# Designing an antibody against a bacterial DUF5615 protein

A phenylalanine projects from a helix of this bacterial DUF5615 domain-containing protein, among loops and strands bearing charged and polar side chains. The binder facing it is an antibody Fv.

Target: MSAARLYVDEDVHSAVAAQLRRRGYDVTSAGESGNLGASDGAQLEFAAFQGRAILTFNVGDFCRLHTEYIRTGREHCGVIVSDQVPIGEVVKRCVRLLSTLTADELRGDTQFLGSWR

Starting design: VH: DVQLQESGPSLVKPSQTLSLTCSVTGDSIFRGAWSWIRKFPGNRLEYMGYVYDDDYTNYNPSLKSRISITRDTSKNQYYLDLNSVTTEDTATYYCANLLQNYWGQGTLVTVSA VL: DIVLTQSPATLSVTPGNSVSLSCRASQSVESALHWYQQKSHESPRLLIKASDELVSGIPSRFSGSGSGTDFTLSINSVETEDFGMYFCQQALTVPLTFGGGTKLEIK

Every structure and outcome here comes from computation, with no binding measured. Numbering runs sequentially along each chain. Initially, both antibody chains surround target Phe49, with the heavy chain also covering target Glu45 and the light chain reaching target Arg5. Each trial mutates the working design, the best so far, and is compared with it.

## Trial 1

Problem: Heavy-chain Leu99 packs against target Glu45, Ala48 and Phe49. Light-chain Ala91 touches Phe49 and hydrogen-bonds to target Gln50 through its backbone, while heavy-chain Asp54 has no steady partner. What follows from heavy-chain D54E and L99H with light-chain A91I?

Solution: Predicted affinity is much lower, and no reliable pose emerges. Branched isoleucine may crowd Phe49, but no single mutation can be blamed.

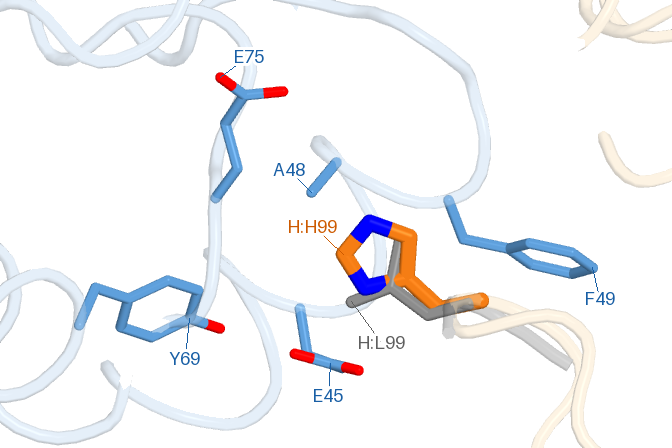
Heavy-chain L99H near target Glu45, Ala48 and Phe49, with the old side chain gray, the new orange and target residues blue. Throughout, dashed lines are the polar contacts of just the one model drawn; the text follows the consensus of the predictions, so the two can differ.

## Trial 2

Problem: Heavy-chain Arg31 forms a salt bridge with target Glu68. How does R31N fare?

Solution: It is predicted to be neutral and is not kept. Asn31 rests against target Arg74, and light-chain Gln89 loses contact with target Phe49. The salt bridge appears dispensable.

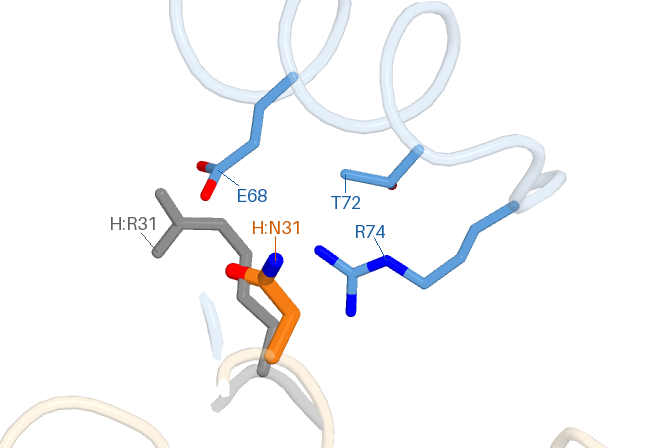
Heavy-chain R31N with target Glu68, Thr72 and Arg74.

## Trial 3

Problem: Light-chain Leu92 touches target Thr28 and bonds to Gln50 through its backbone. Light-chain Val94 pairs backbones with target Ser33 and contacts Gly34 and Phe46. What if light-chain L92I and V94D accompany heavy-chain R31S, which removes the bridge to target Glu68?

Solution: The combination is expected to hurt badly, leaving the binding mode uncertain. Burying aspartate against Phe46 is a plausible cause, though untested alone.

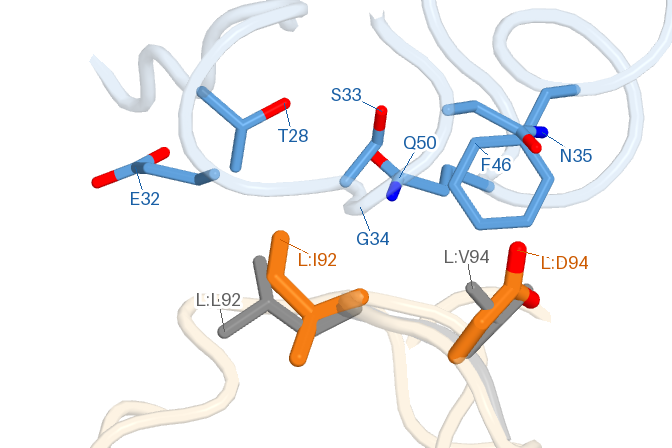
Light-chain L92I and V94D, laid onto the earlier pose, near target Thr28, Ser33 and Phe46.

## Trial 4

Problem: Light-chain His34 lies against target Phe49 and hydrogen-bonds to its backbone. Light-chain Ala50 and Asp52 hold target Arg5 by a backbone hydrogen bond and a salt bridge, respectively. What do H34R, A50L and D52E do?

Solution: Together they are predicted to be strongly deleterious, with no trustworthy complex. Every replacement is larger, so crowding is possible.

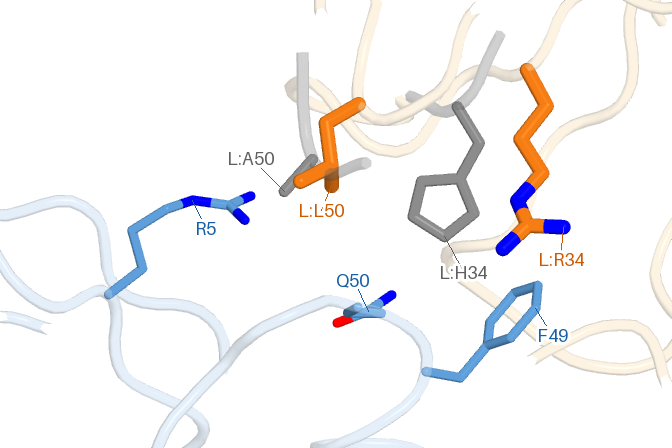
Light-chain A50L and H34R near target Arg5, Phe49 and Gln50.

## Trial 5

Problem: Light-chain Ala32 sits against target Gln50. What happens with A32N?

Solution: This mutation alone leaves predicted affinity far lower and the pose unresolved. Asparagine needs more room than alanine, plus hydrogen-bond partners, and these particular surroundings may not provide them.

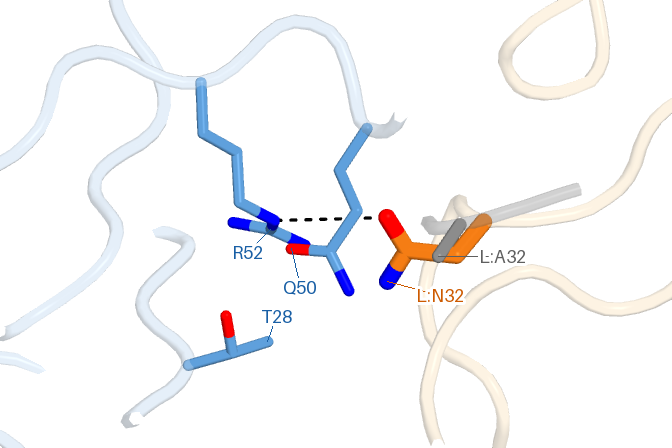
Light-chain A32N with target Thr28, Gln50 and Arg52.

## Trial 6

Problem: Heavy-chain Leu98 and Leu99 both touch target Phe49, with Leu99 also covering Glu45 and Ala48. Light-chain Leu92 contacts target Thr28 and Gln50. What comes of heavy-chain L98F and L99H with light-chain L92Q?

Solution: Predicted affinity is higher, and all three enter the working design. Phe98 spreads across target Glu45, Phe46 and Phe49, while His99 retains Ala48 and Phe49. Gln92 hydrogen-bonds to target Thr28 and Arg52, and its backbone to Ser33 and Gln50. Heavy-chain Ala33 loses its backbone bond to Glu45.

Broader aromatic packing and an amide suited to polar neighbours could both contribute. His99 is evidently acceptable here, shifting suspicion in trial 1 toward the other mutations.

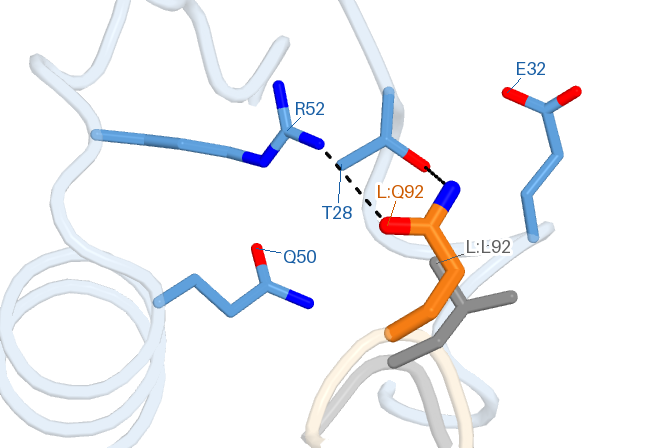
Light-chain L92Q with target Thr28, Glu32, Gln50 and Arg52.

## Trial 7

Problem: Heavy-chain Ala33 now only grazes target Glu45. What is the effect of A33G?

Solution: The mutation is expected to help and is carried forward. Gly33 restores the backbone hydrogen bond to Glu45, and heavy-chain His99 now packs there too, although light-chain Leu96 slips off target Phe49. Removing the methyl group probably lets the carboxylate approach the backbone.

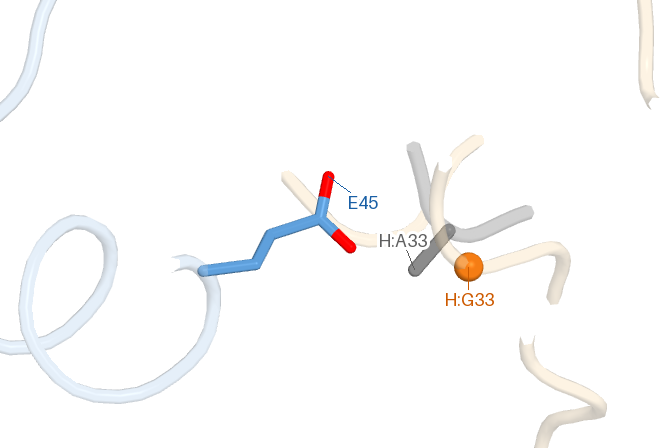
Heavy-chain A33G beside target Glu45.

## Trial 8

Problem: Light-chain Glu53 forms salt bridges with target Arg5 and Arg107. Light-chain Gln89 brushes target Phe49, and Ala91 contacts Phe49 and Gln50. How do E53Y, Q89L and A91H fare?

Solution: They are expected to hurt greatly. Tyr53 finds no steady partner, and Leu89 still only brushes Phe49. His91 adds contact with target Phe46, but heavy-chain Phe98 loses Glu45 and Phe46, and light-chain His34 loses its bond to the Phe49 backbone. The added ring may displace its neighbours, though the lost charge could also matter.

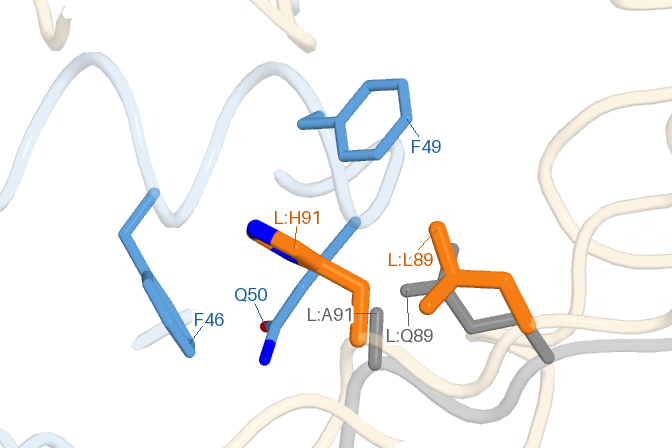
Light-chain A91H and Q89L with target Phe46, Phe49 and Gln50.

## Trial 9

Problem: Light-chain Lys49, a framework residue, hydrogen-bonds to the backbone of target Ala48. What does K49M change?

Solution: Predicted affinity holds steady, so lysine stays. Met49 packs against target Phe49, perhaps offsetting the lost hydrogen bond.

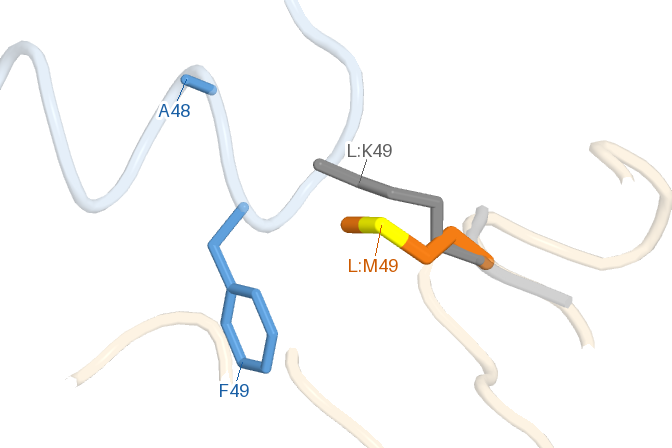
Light-chain K49M with target Ala48 and Phe49.

## Trial 10

Problem: Light-chain Glu30 lies near target Asp26, another negative charge. Light-chain Val94 contacts target Ser33, Gly34 and Phe46. What results from E30T with V94L?

Solution: The pair is predicted to be beneficial and joins the working design. Thr30 hydrogen-bonds to target Arg52, which light-chain Gln92 releases. Leu94 keeps the backbone pairing with Ser33 and packs against target Asn35 and Phe46, while light-chain Leu96 shifts from Phe46 to Phe49. Relief of repulsion and a longer hydrophobic reach are both plausible, and their shares cannot be separated.

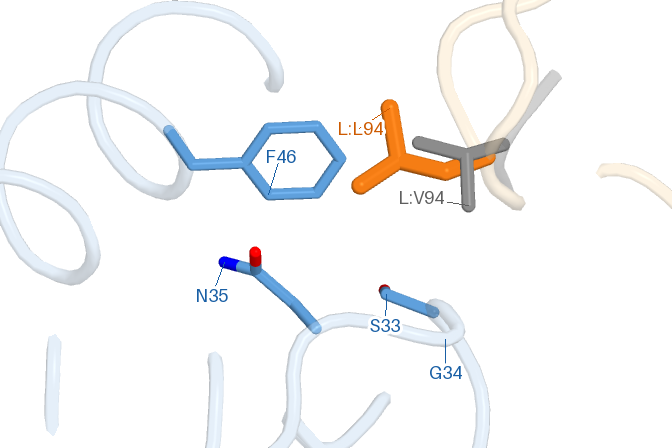
Light-chain V94L with target Ser33, Gly34, Asn35 and Phe46.

## Trial 11

Problem: Heavy-chain Arg31 now rests on target Thr72, near the like charge of Arg74. What about R31I?

Solution: The predicted effect is neutral, and arginine remains. Ile31 touches both target residues, while heavy-chain His99 loses a hydrogen bond to target Glu45. As in trial 2, this position seems tolerant.

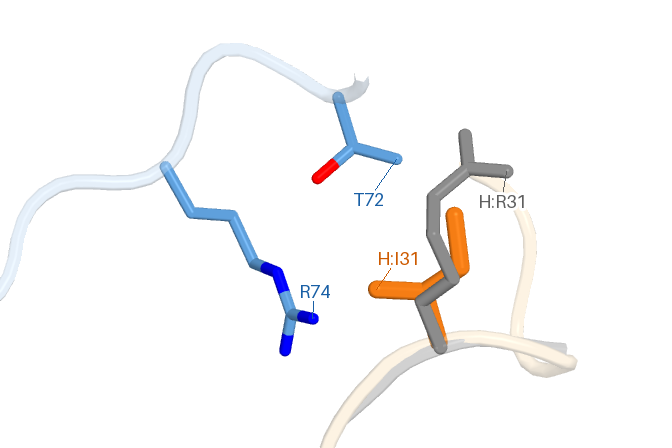
Heavy-chain R31I with target Thr72 and Arg74.

## Trial 12

Problem: Heavy-chain Tyr52 covers target Gly41, Ala42 and Glu45, hydrogen-bonding to the Gly41 backbone. Light-chain Ala91 touches target Phe49 and Gln50, and Leu94 meets Ser33, Asn35 and Phe46. What follows from heavy-chain Y52F with light-chain A91R and L94V?

Solution: Predicted affinity is sharply lower, without a dependable pose. Valine served at position 94 earlier, so the likelier causes are the missing tyrosine hydroxyl or a bulky charge beside Phe49.

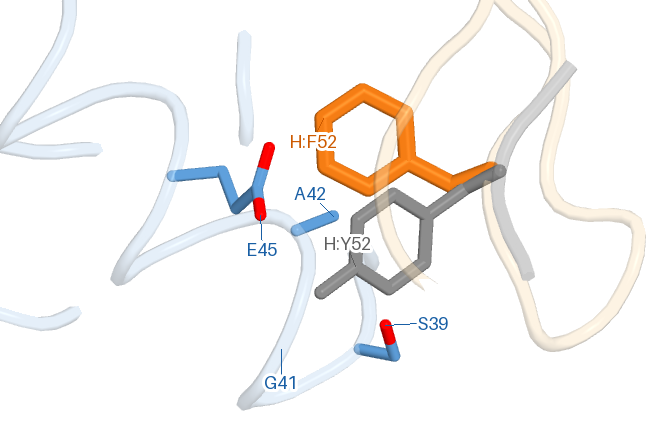
Heavy-chain Y52F with target Ser39, Gly41, Ala42 and Glu45.

## Trial 13

Problem: Light-chain Ala32 still touches target Gln50, while heavy-chain Phe30 and light-chain Ser51 lack steady contacts. How does heavy-chain F30T fare with light-chain A32N and S51T?

Solution: The set is predicted to be neutral and is not adopted. Neither threonine engages the target steadily, but Asn32 keeps the Gln50 contact and hydrogen-bonds to target Arg52. The contrast with trial 5 suggests that context matters: light-chain positions 30 and 92 have since changed, and the accompanying mutations may also contribute.

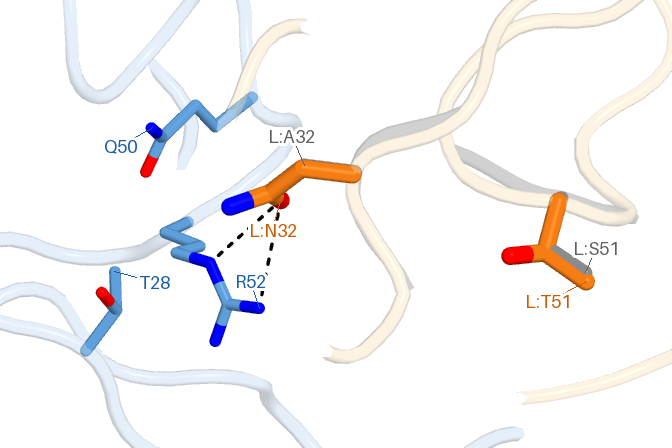
Light-chain A32N and S51T with target Thr28, Gln50 and Arg52.

## Trial 14

Problem: Heavy-chain Tyr56 lies against target Ala38, and light-chain Glu53 bridges to target Arg5. What do heavy-chain Y56N and light-chain E53D do?

Solution: They are expected to make little difference, so the working design stands. Asn56 merely skims target Ser39, and Asp53 hardly reaches target Arg107. Both original contacts seem expendable, perhaps partly because light-chain Asp52 still pairs with Arg5.

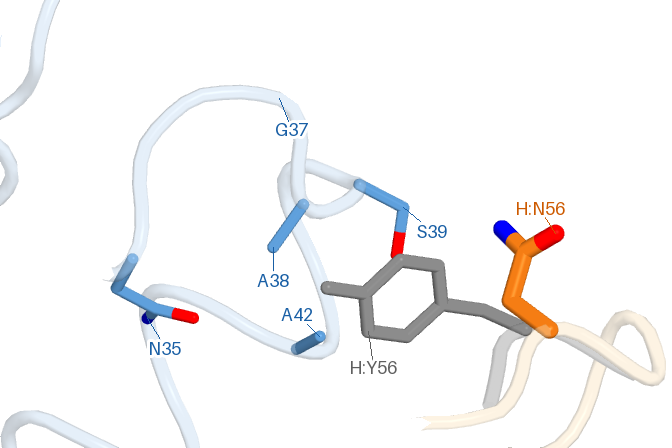
Heavy-chain Y56N near target Asn35, Ala38 and Ser39.

## Trial 15

Problem: Light-chain Ala91 contacts target Phe49 and Gln50, while Gln92 hydrogen-bonds to target Thr28, Ser33 and Gln50. What happens with A91E and Q92K?

Solution: The pair is predicted to be severely deleterious, yielding no convincing pose. Glutamate may be buried against Phe49, and lysine may be repelled by target Arg52.

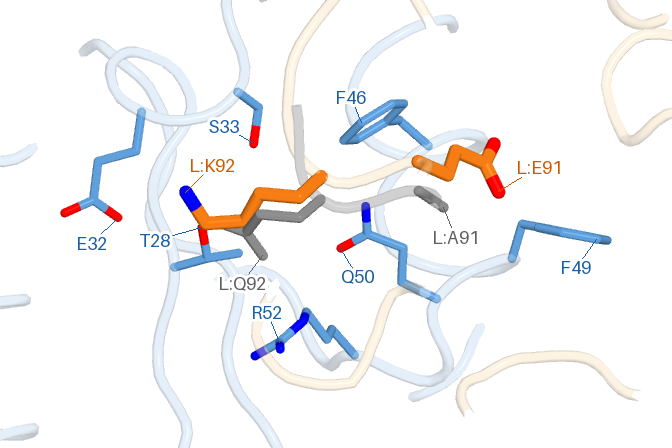
Light-chain Q92K and A91E near target Thr28, Phe49, Gln50 and Arg52.

## The resulting design

The best design comes from trial 10, with heavy-chain A33G, L98F and L99H and light-chain E30T, L92Q and V94L. Its interface is confidently modelled, and its predicted affinity is far higher than at the start.

Final design: VH: DVQLQESGPSLVKPSQTLSLTCSVTGDSIFRGGWSWIRKFPGNRLEYMGYVYDDDYTNYNPSLKSRISITRDTSKNQYYLDLNSVTTEDTATYYCANFHQNYWGQGTLVTVSA VL: DIVLTQSPATLSVTPGNSVSLSCRASQSVTSALHWYQQKSHESPRLLIKASDELVSGIPSRFSGSGSGTDFTLSINSVETEDFGMYFCQQAQTLPLTFGGGTKLEIK

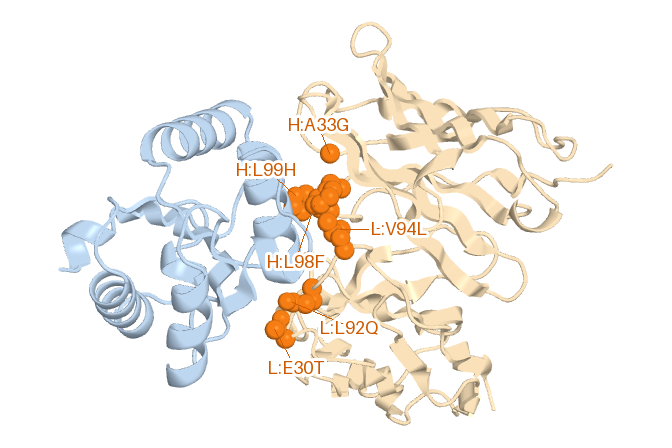
The final complex, with the target pale blue, the binder pale orange and side chains that differ from the start as orange spheres.

## What this target wants

The predictions favor rings and nonpolar groups around target Phe49 and Phe46: heavy-chain Phe98 and His99, with light-chain His34, Leu94 and Leu96. Light-chain position 91 appears best left as alanine. Every larger replacement belonged to a variant with much lower predicted affinity, although none was tested alone.

Along the same helix, they favor glycine at heavy-chain 33, whose backbone meets target Glu45, and retain heavy-chain Tyr52 against Gly41. The polar patch of target Asp26, Thr28 and Arg52 seems to suit uncharged hydrogen-bonding partners such as light-chain Thr30 and Gln92, while acidic light-chain Asp52 complements target Arg5.

Heavy-chain 31 and 56 and light-chain 49 and 53 tolerate some substitution, and asparagine at light-chain 32 depends on its context. The models argue against crowding Phe49, burying charge beside either phenylalanine, or placing an acid near target Asp26.